# Side-chain replacements in a minibinder against a helix-turn-helix regulator

A histidine, able both to pack against nonpolar groups and to form hydrogen bonds, lies among aromatic and charged neighbours on a helix of the target, a helix-turn-helix transcriptional regulator from Planctomycetia.

Target sequence: MADTSRSPRHEPQATGETPAHCPAGRAMELVAHKWTIHILFALHEAGGPVRFRELQRRVAPITQKELTKRLRDLERSGLVGRRVYAEVPPRVEYRLTELGSTLIPALTGLHEWAERYGAAVDQHWRRGAGGTAE

Starting sequence of the 88-residue minibinder: PTEEEVIEEVERKERAFRRAIQAIEENHIPGDPGPALILKIIVNAWFTLLILRLRRMGFSEEFIREIFRYIDALNEAIDELIELIRSQ

Backbone model:
Amino acid sequence: MADTSRSPRHEPQATGETPAHCPAGRAMELVAHKWTIHILFALHEAGGPVRFRELQRRVAPITQKELTKRLRDLERSGLVGRRVYAEVPPRVEYRLTELGSTLIPALTGLHEWAERYGAAVDQHWRRGAGGTAE
Amino acid sequence: PTEEEVIEEVERKERAFRRAIQAIEENHIPGDPGPALILKIIVNAWFTLLILRLRRMGFSEEFIREIFRYIDALNEAIDELIELIRSQ
């Protein structure tokens, strides 16, 4: 089995307890938020730093309040970088970090799996439901 | 694809996701929301990429908002499942 010694103390015990303190559990909760995935892909598609209002337009219909809250969470988690240019008035831009960029292939893979599996399941379901469930 | 064809695809996927919600509710480790969190990620990734594709094809933002109604309903259902599991 793969080497898990890197973070053995973070694994939740198999007692049914929530993984709230588990790093993997915290990461899943962050990534699972619907706006997180939209924001990550919008930043990926932009290919570079974007200002708040451009990002908001790309993730419509997100509200300004919600986008502000999501970006703070994503910056705190290290998935999104925020850059302030010392201008008058200050210019603020957002981008994916290297860590945030690692999620794009993973999420794309999950999407592709859902597309493929959904079609295959639907095809098998129709054949099984018509005669026998297999 | 037409708006009707897109809605048909979305409704098929919603039914599949709701079957997964039911399966998790029936077959989970008490207090462990991990599978439900994974499902939530899958749902949101699937819809995010669908929305991007629809925008590239030129679908209206009004139609996009209709798709968000499905996204919101599924997220609400999964959040309720997560809360139920965590209460155990």

That histidine, target H38, meets the second and third helices of the binder. Every structure and binding outcome described here is computed rather than measured. Each candidate is made from, and compared with, the parent sequence, meaning the best design so far.

## 1. N44I/I71S

The N44I/I71S candidate is predicted to bind far more weakly than the parent sequence. Binder N44 normally hydrogen-bonds to the backbone of target A32, and both replaced residues rest against target K34. Isoleucine cannot make that side-chain bond, a plausible cause, but the candidate cannot be reliably placed on the target.

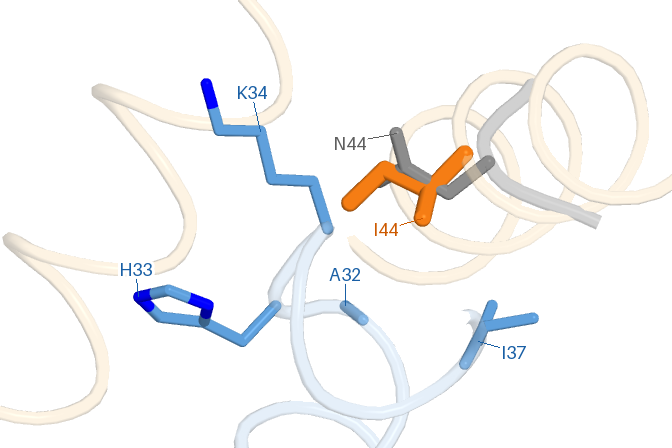
N44I laid onto the parent's pose, with the old side chain gray, the new one orange, and target A32, H33, K34 and I37 blue. These views use one predicted model apiece and draw its polar contacts as dashes; only those that persist from model to model count as bonds in the text.

## 2. I29T/W46F

The computed verdict on I29T/W46F is greatly improved binding, and both replacements are carried forward. Binder loop position 29 makes no lasting contact either way. F46 still lies against target H111 and E115 but lacks tryptophan's hydrogen bond to E115. That glutamate gains a salt bridge with binder K13 and is no longer near binder E9, so better charge pairing may contribute.

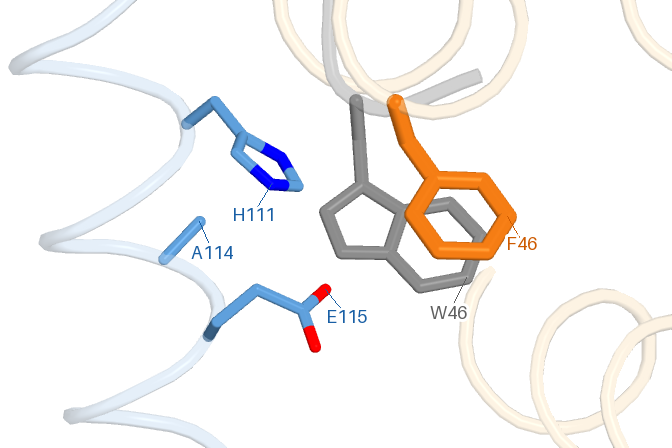
W46F with target H111, A114 and E115.

## 3. L37D/Q88L

Were the binder to take on L37D/Q88L, the expected result would be weaker binding. Binder L37 lies against target M28 and E29, whereas aspartate only grazes E29 and A32. An acid probably suits this partly nonpolar, partly acidic patch poorly. Binder position 88 stays unengaged.

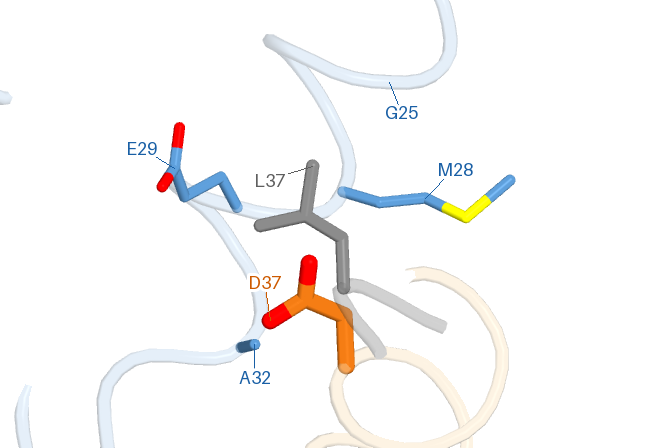
L37D with target M28, E29 and A32.

## 4. F46N/T48L

The prediction for F46N/T48L is sharply reduced binding, and no dependable bound arrangement emerges. Binder T48 ordinarily fits against target I37, H38 and F41 and hydrogen-bonds to H38. Leucine removes its hydroxyl, while asparagine removes the ring beside target H111; either loss could be responsible.

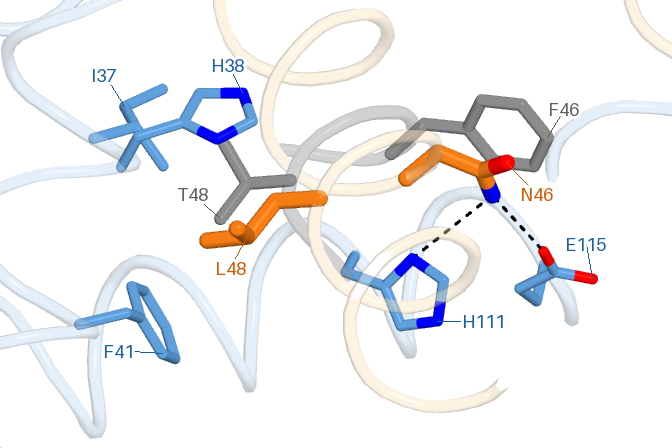
T48L and F46N with target I37, H38, F41, H111 and E115.

## 5. F47L/I71L

For F47L/I71L, the model expects binding to fall. Binder position 47 loses a glancing touch with target H38, L71 meets target K34 as isoleucine does, and binder F68 adds contact with target A60. These small differences do not explain the decline.

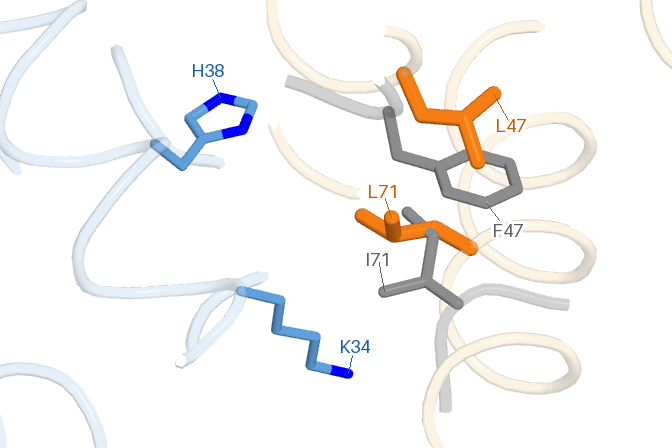
I71L and F47L with target K34 and H38.

## 6. L52Y/R56Y

Against the parent sequence, L52Y/R56Y loses heavily on predicted binding. Binder Y52 keeps target F41 and hydrogen-bonds to the A42 backbone, but Y56 gives up the salt bridge to target E45. The binder shifts, and its R53 replaces K13 as the partner of target E115. Lost charge, added bulk or both may be at fault.

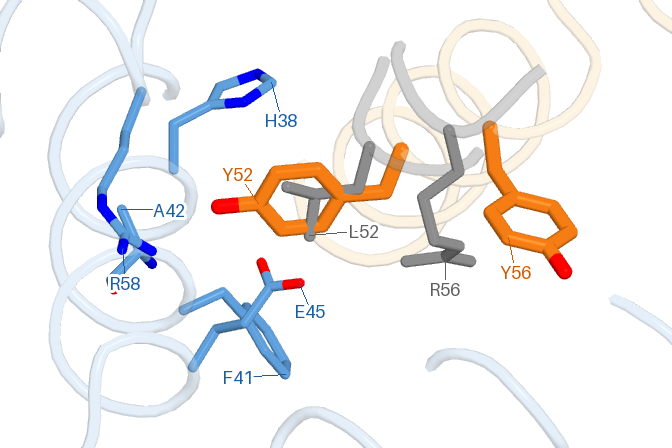
L52Y and R56Y with target F41, A42 and E45.

## 7. D72W/N75F

The D72W/N75F candidate is modelled as binding more weakly than the parent sequence. Both new rings on helix 3 touch target K34, and W72 also reaches target W35. This packing seems not to repay the loss of the salt bridge between binder D72 and target K34. Binder N44 also moves its hydrogen bond from the backbone of target A32 to that of K34.

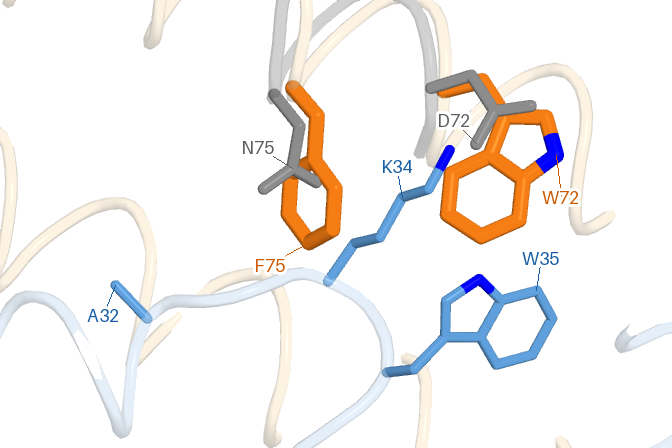
D72W and N75F with target A32, K34 and W35.

## 8. F17Y/I41M

The predicted verdict on F17Y/I41M is improved binding, and both replacements enter the parent sequence. Binder I41 touches target V31 and A32; methionine keeps these and reaches M28 and L110. Its longer, flexible chain probably fills this nonpolar patch better. Binder position 17 makes no persistent contact, though an indirect contribution remains possible.

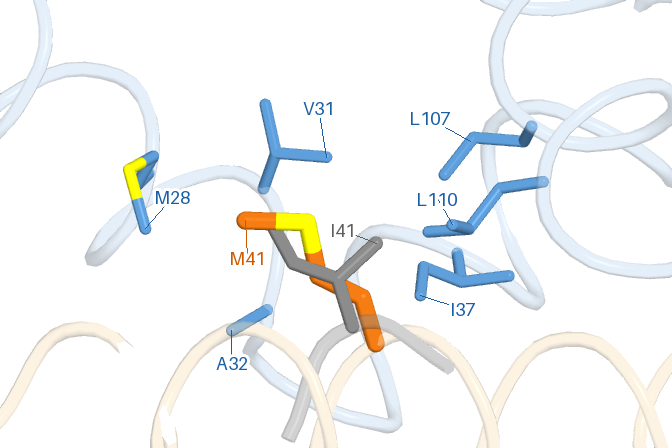
I41M with target M28, V31, A32 and L110.

## 9. P33F/N44D

Were the binder to adopt P33F/N44D, predicted binding would decline. Binder F33 gains contact with target E29, but D44 keeps only target I37, losing K34 and the hydrogen bond to the A32 backbone. Binder K40 now bonds to that backbone. As with N44I, the missing amide donor may matter, although neither candidate isolates it.

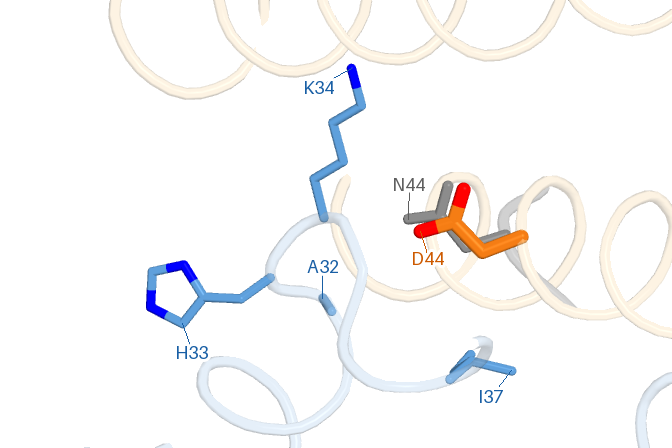
N44D with target A32, K34 and I37.

## 10. L52M/I71E

The prediction for L52M/I71E is enhanced binding, and both replacements are retained. Binder M52 extends leucine's contact with target F41 to E45. Where binder I71 by now only brushes target K34 and H38, glutamate settles against both and hydrogen-bonds to H38, its charge plausibly suiting the lysine. Either replacement could supply the gain.

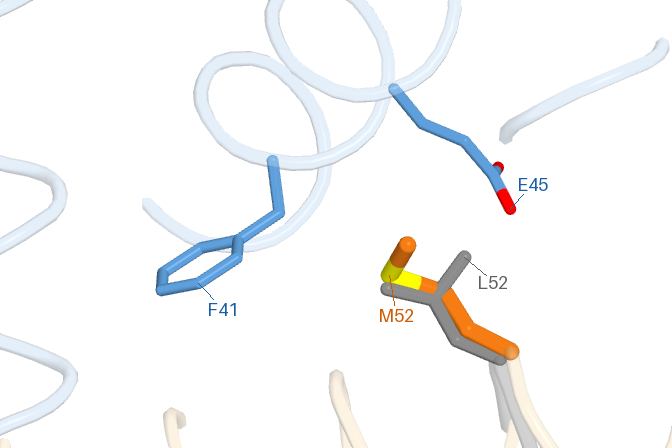
L52M with target F41 and E45.

## 11. F68Q/R86K

For F68Q/R86K, binding is expected to fall. The ring of binder F68 covers target W35, H38, A60 and P61, whereas glutamine offers only a hydrogen bond to the A60 backbone. Since binder K86 preserves the salt bridge to target E29, lost aromatic packing is the likelier cause.

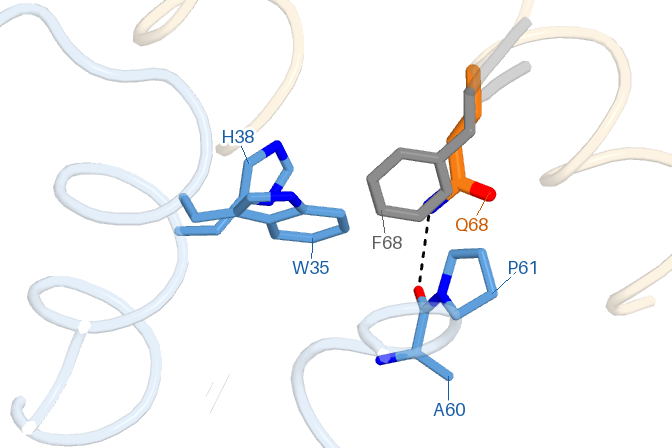
F68Q with target W35, H38, A60 and P61.

## 12. A23I/R86I

Against the parent sequence, A23I/R86I loses on computed binding. Binder position 23 touches target W125 with either side chain, but I86 abandons the salt bridge to target E29. The missing charge probably matters, though a cost from extra bulk beside W125 cannot be excluded.

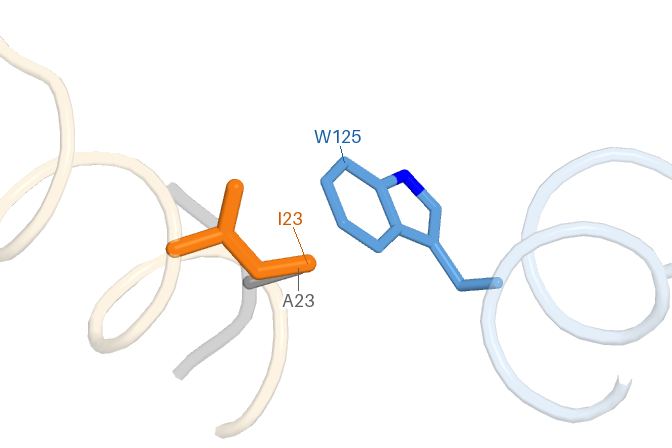
A23I with target W125.

## 13. R19E/R56D

The R19E/R56D candidate is predicted to bind more weakly than the parent sequence. Binder position 19 loses its salt bridge to target D122, along with contacts to R126 and the E134 backbone. Binder D56 puts a like charge beside target E45, formerly its salt-bridge partner. Both reversals appear to spoil charge complementarity.

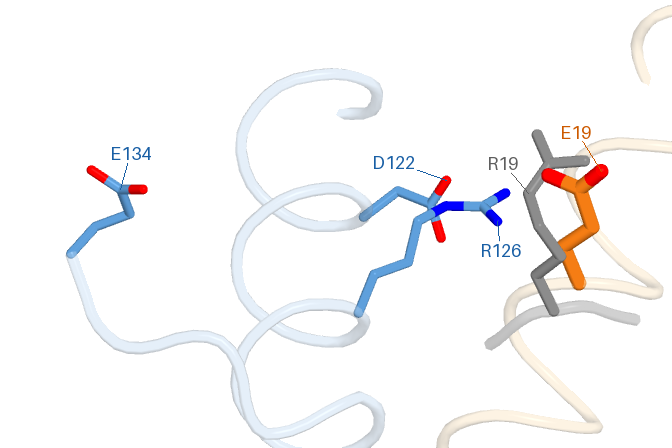
R19E with target D122, R126 and E134.

## 14. M41V/E71S

The modelled verdict on M41V/E71S is reduced binding. Binder V41 no longer reaches target M28, while S71 loses the hydrogen bond to target H38 and only skims K34. This fits the earlier suggestion that reach matters at these positions, without separating their effects.

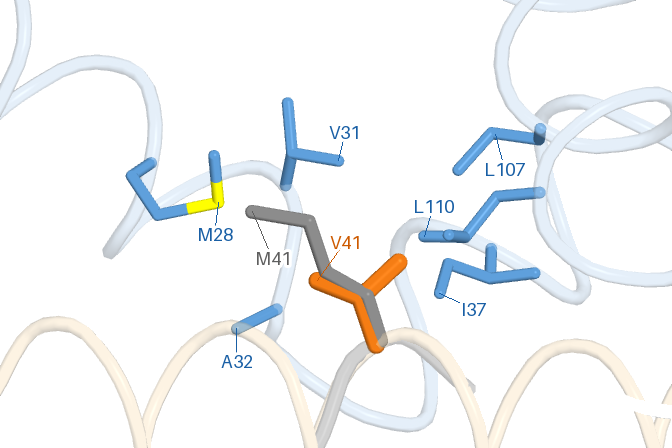
M41V with target M28, V31, A32 and L110.

## 15. T48N/R55D

Were the binder to take on T48N/R55D, the predicted loss of binding would be large. Binder N48 still hydrogen-bonds to target H38 but leaves I37, and D55 loses arginine's bonds to the backbone of target R58 and A60. Threonine's shape and arginine's long reach as a donor may both count.

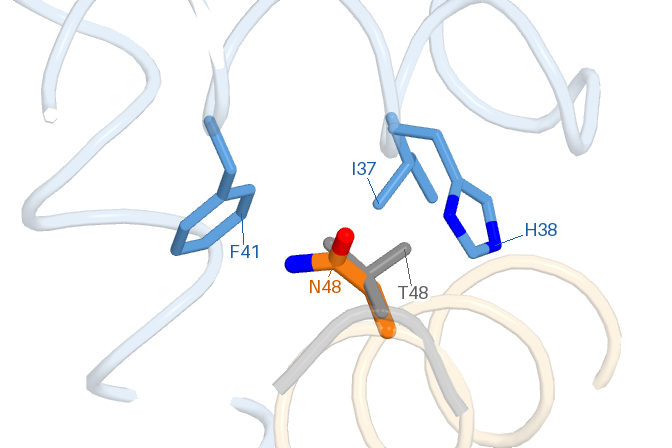
T48N with target I37, H38 and F41.

## 16. F46Y/E61D

The prediction for F46Y/E61D is essentially unchanged binding, so the parent sequence stands. Binder F46 now only grazes target H111 and E115, as does tyrosine, and D61 gives up a faint touch with target A60. Conservative changes seem tolerated at such light contacts.

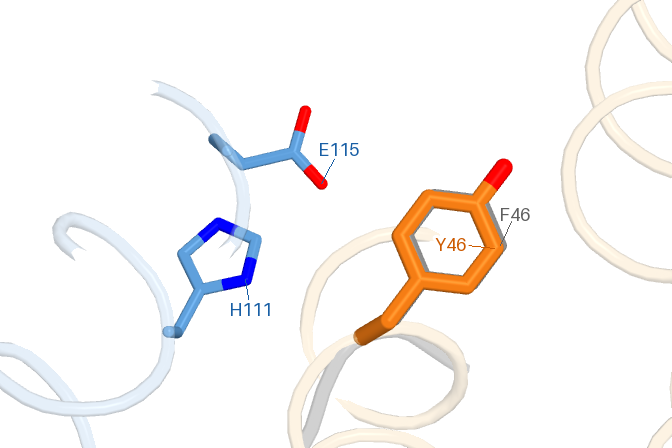
F46Y with target H111 and E115.

## The resulting design and the target's preferences

The best design carries F17Y/I29T/I41M/W46F/L52M/I71E. Its interface is confidently modelled, and it is predicted to bind far better than the start.

Final sequence: PTEEEVIEEVERKERAYRRAIQAIEENHTPGDPGPALILKMIVNAFFTLLIMRLRRMGFSEEFIREIFRYEDALNEAIDELIELIRSQ

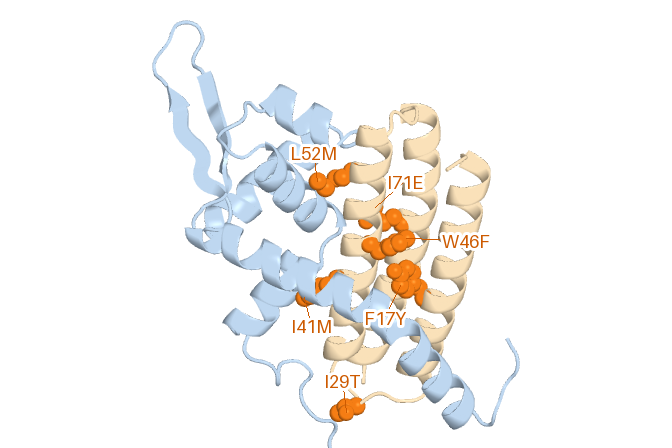
The final complex, with the target pale blue, the binder pale orange and side chains differing from the start as orange spheres.

Because replacements come in pairs, preferences at single positions remain inferences. On binder helix 2, the predictions favor nonpolar L37 and M41 around target M28, flexible M52 against target F41, and phenylalanine or tyrosine at position 46. Among these sit compact hydrogen-bonding residues: N44 for the target A32 backbone and T48 for target H38. Helix 3 completes the surroundings of that histidine with aromatic F68 and acidic E71.

Around this core, the predictions favor complementary charges, with binder K13, R19, R56 and R86 facing target E115, D122, E45 and E29, respectively. Binder D72 pairs with target K34, and R55 reaches the target backbone. They disfavor removing or reversing these charges, shortening binder residues 41 and 71, making 37 or 68 polar, and exchanging the polar side chains at 44 and 48 for hydrocarbon.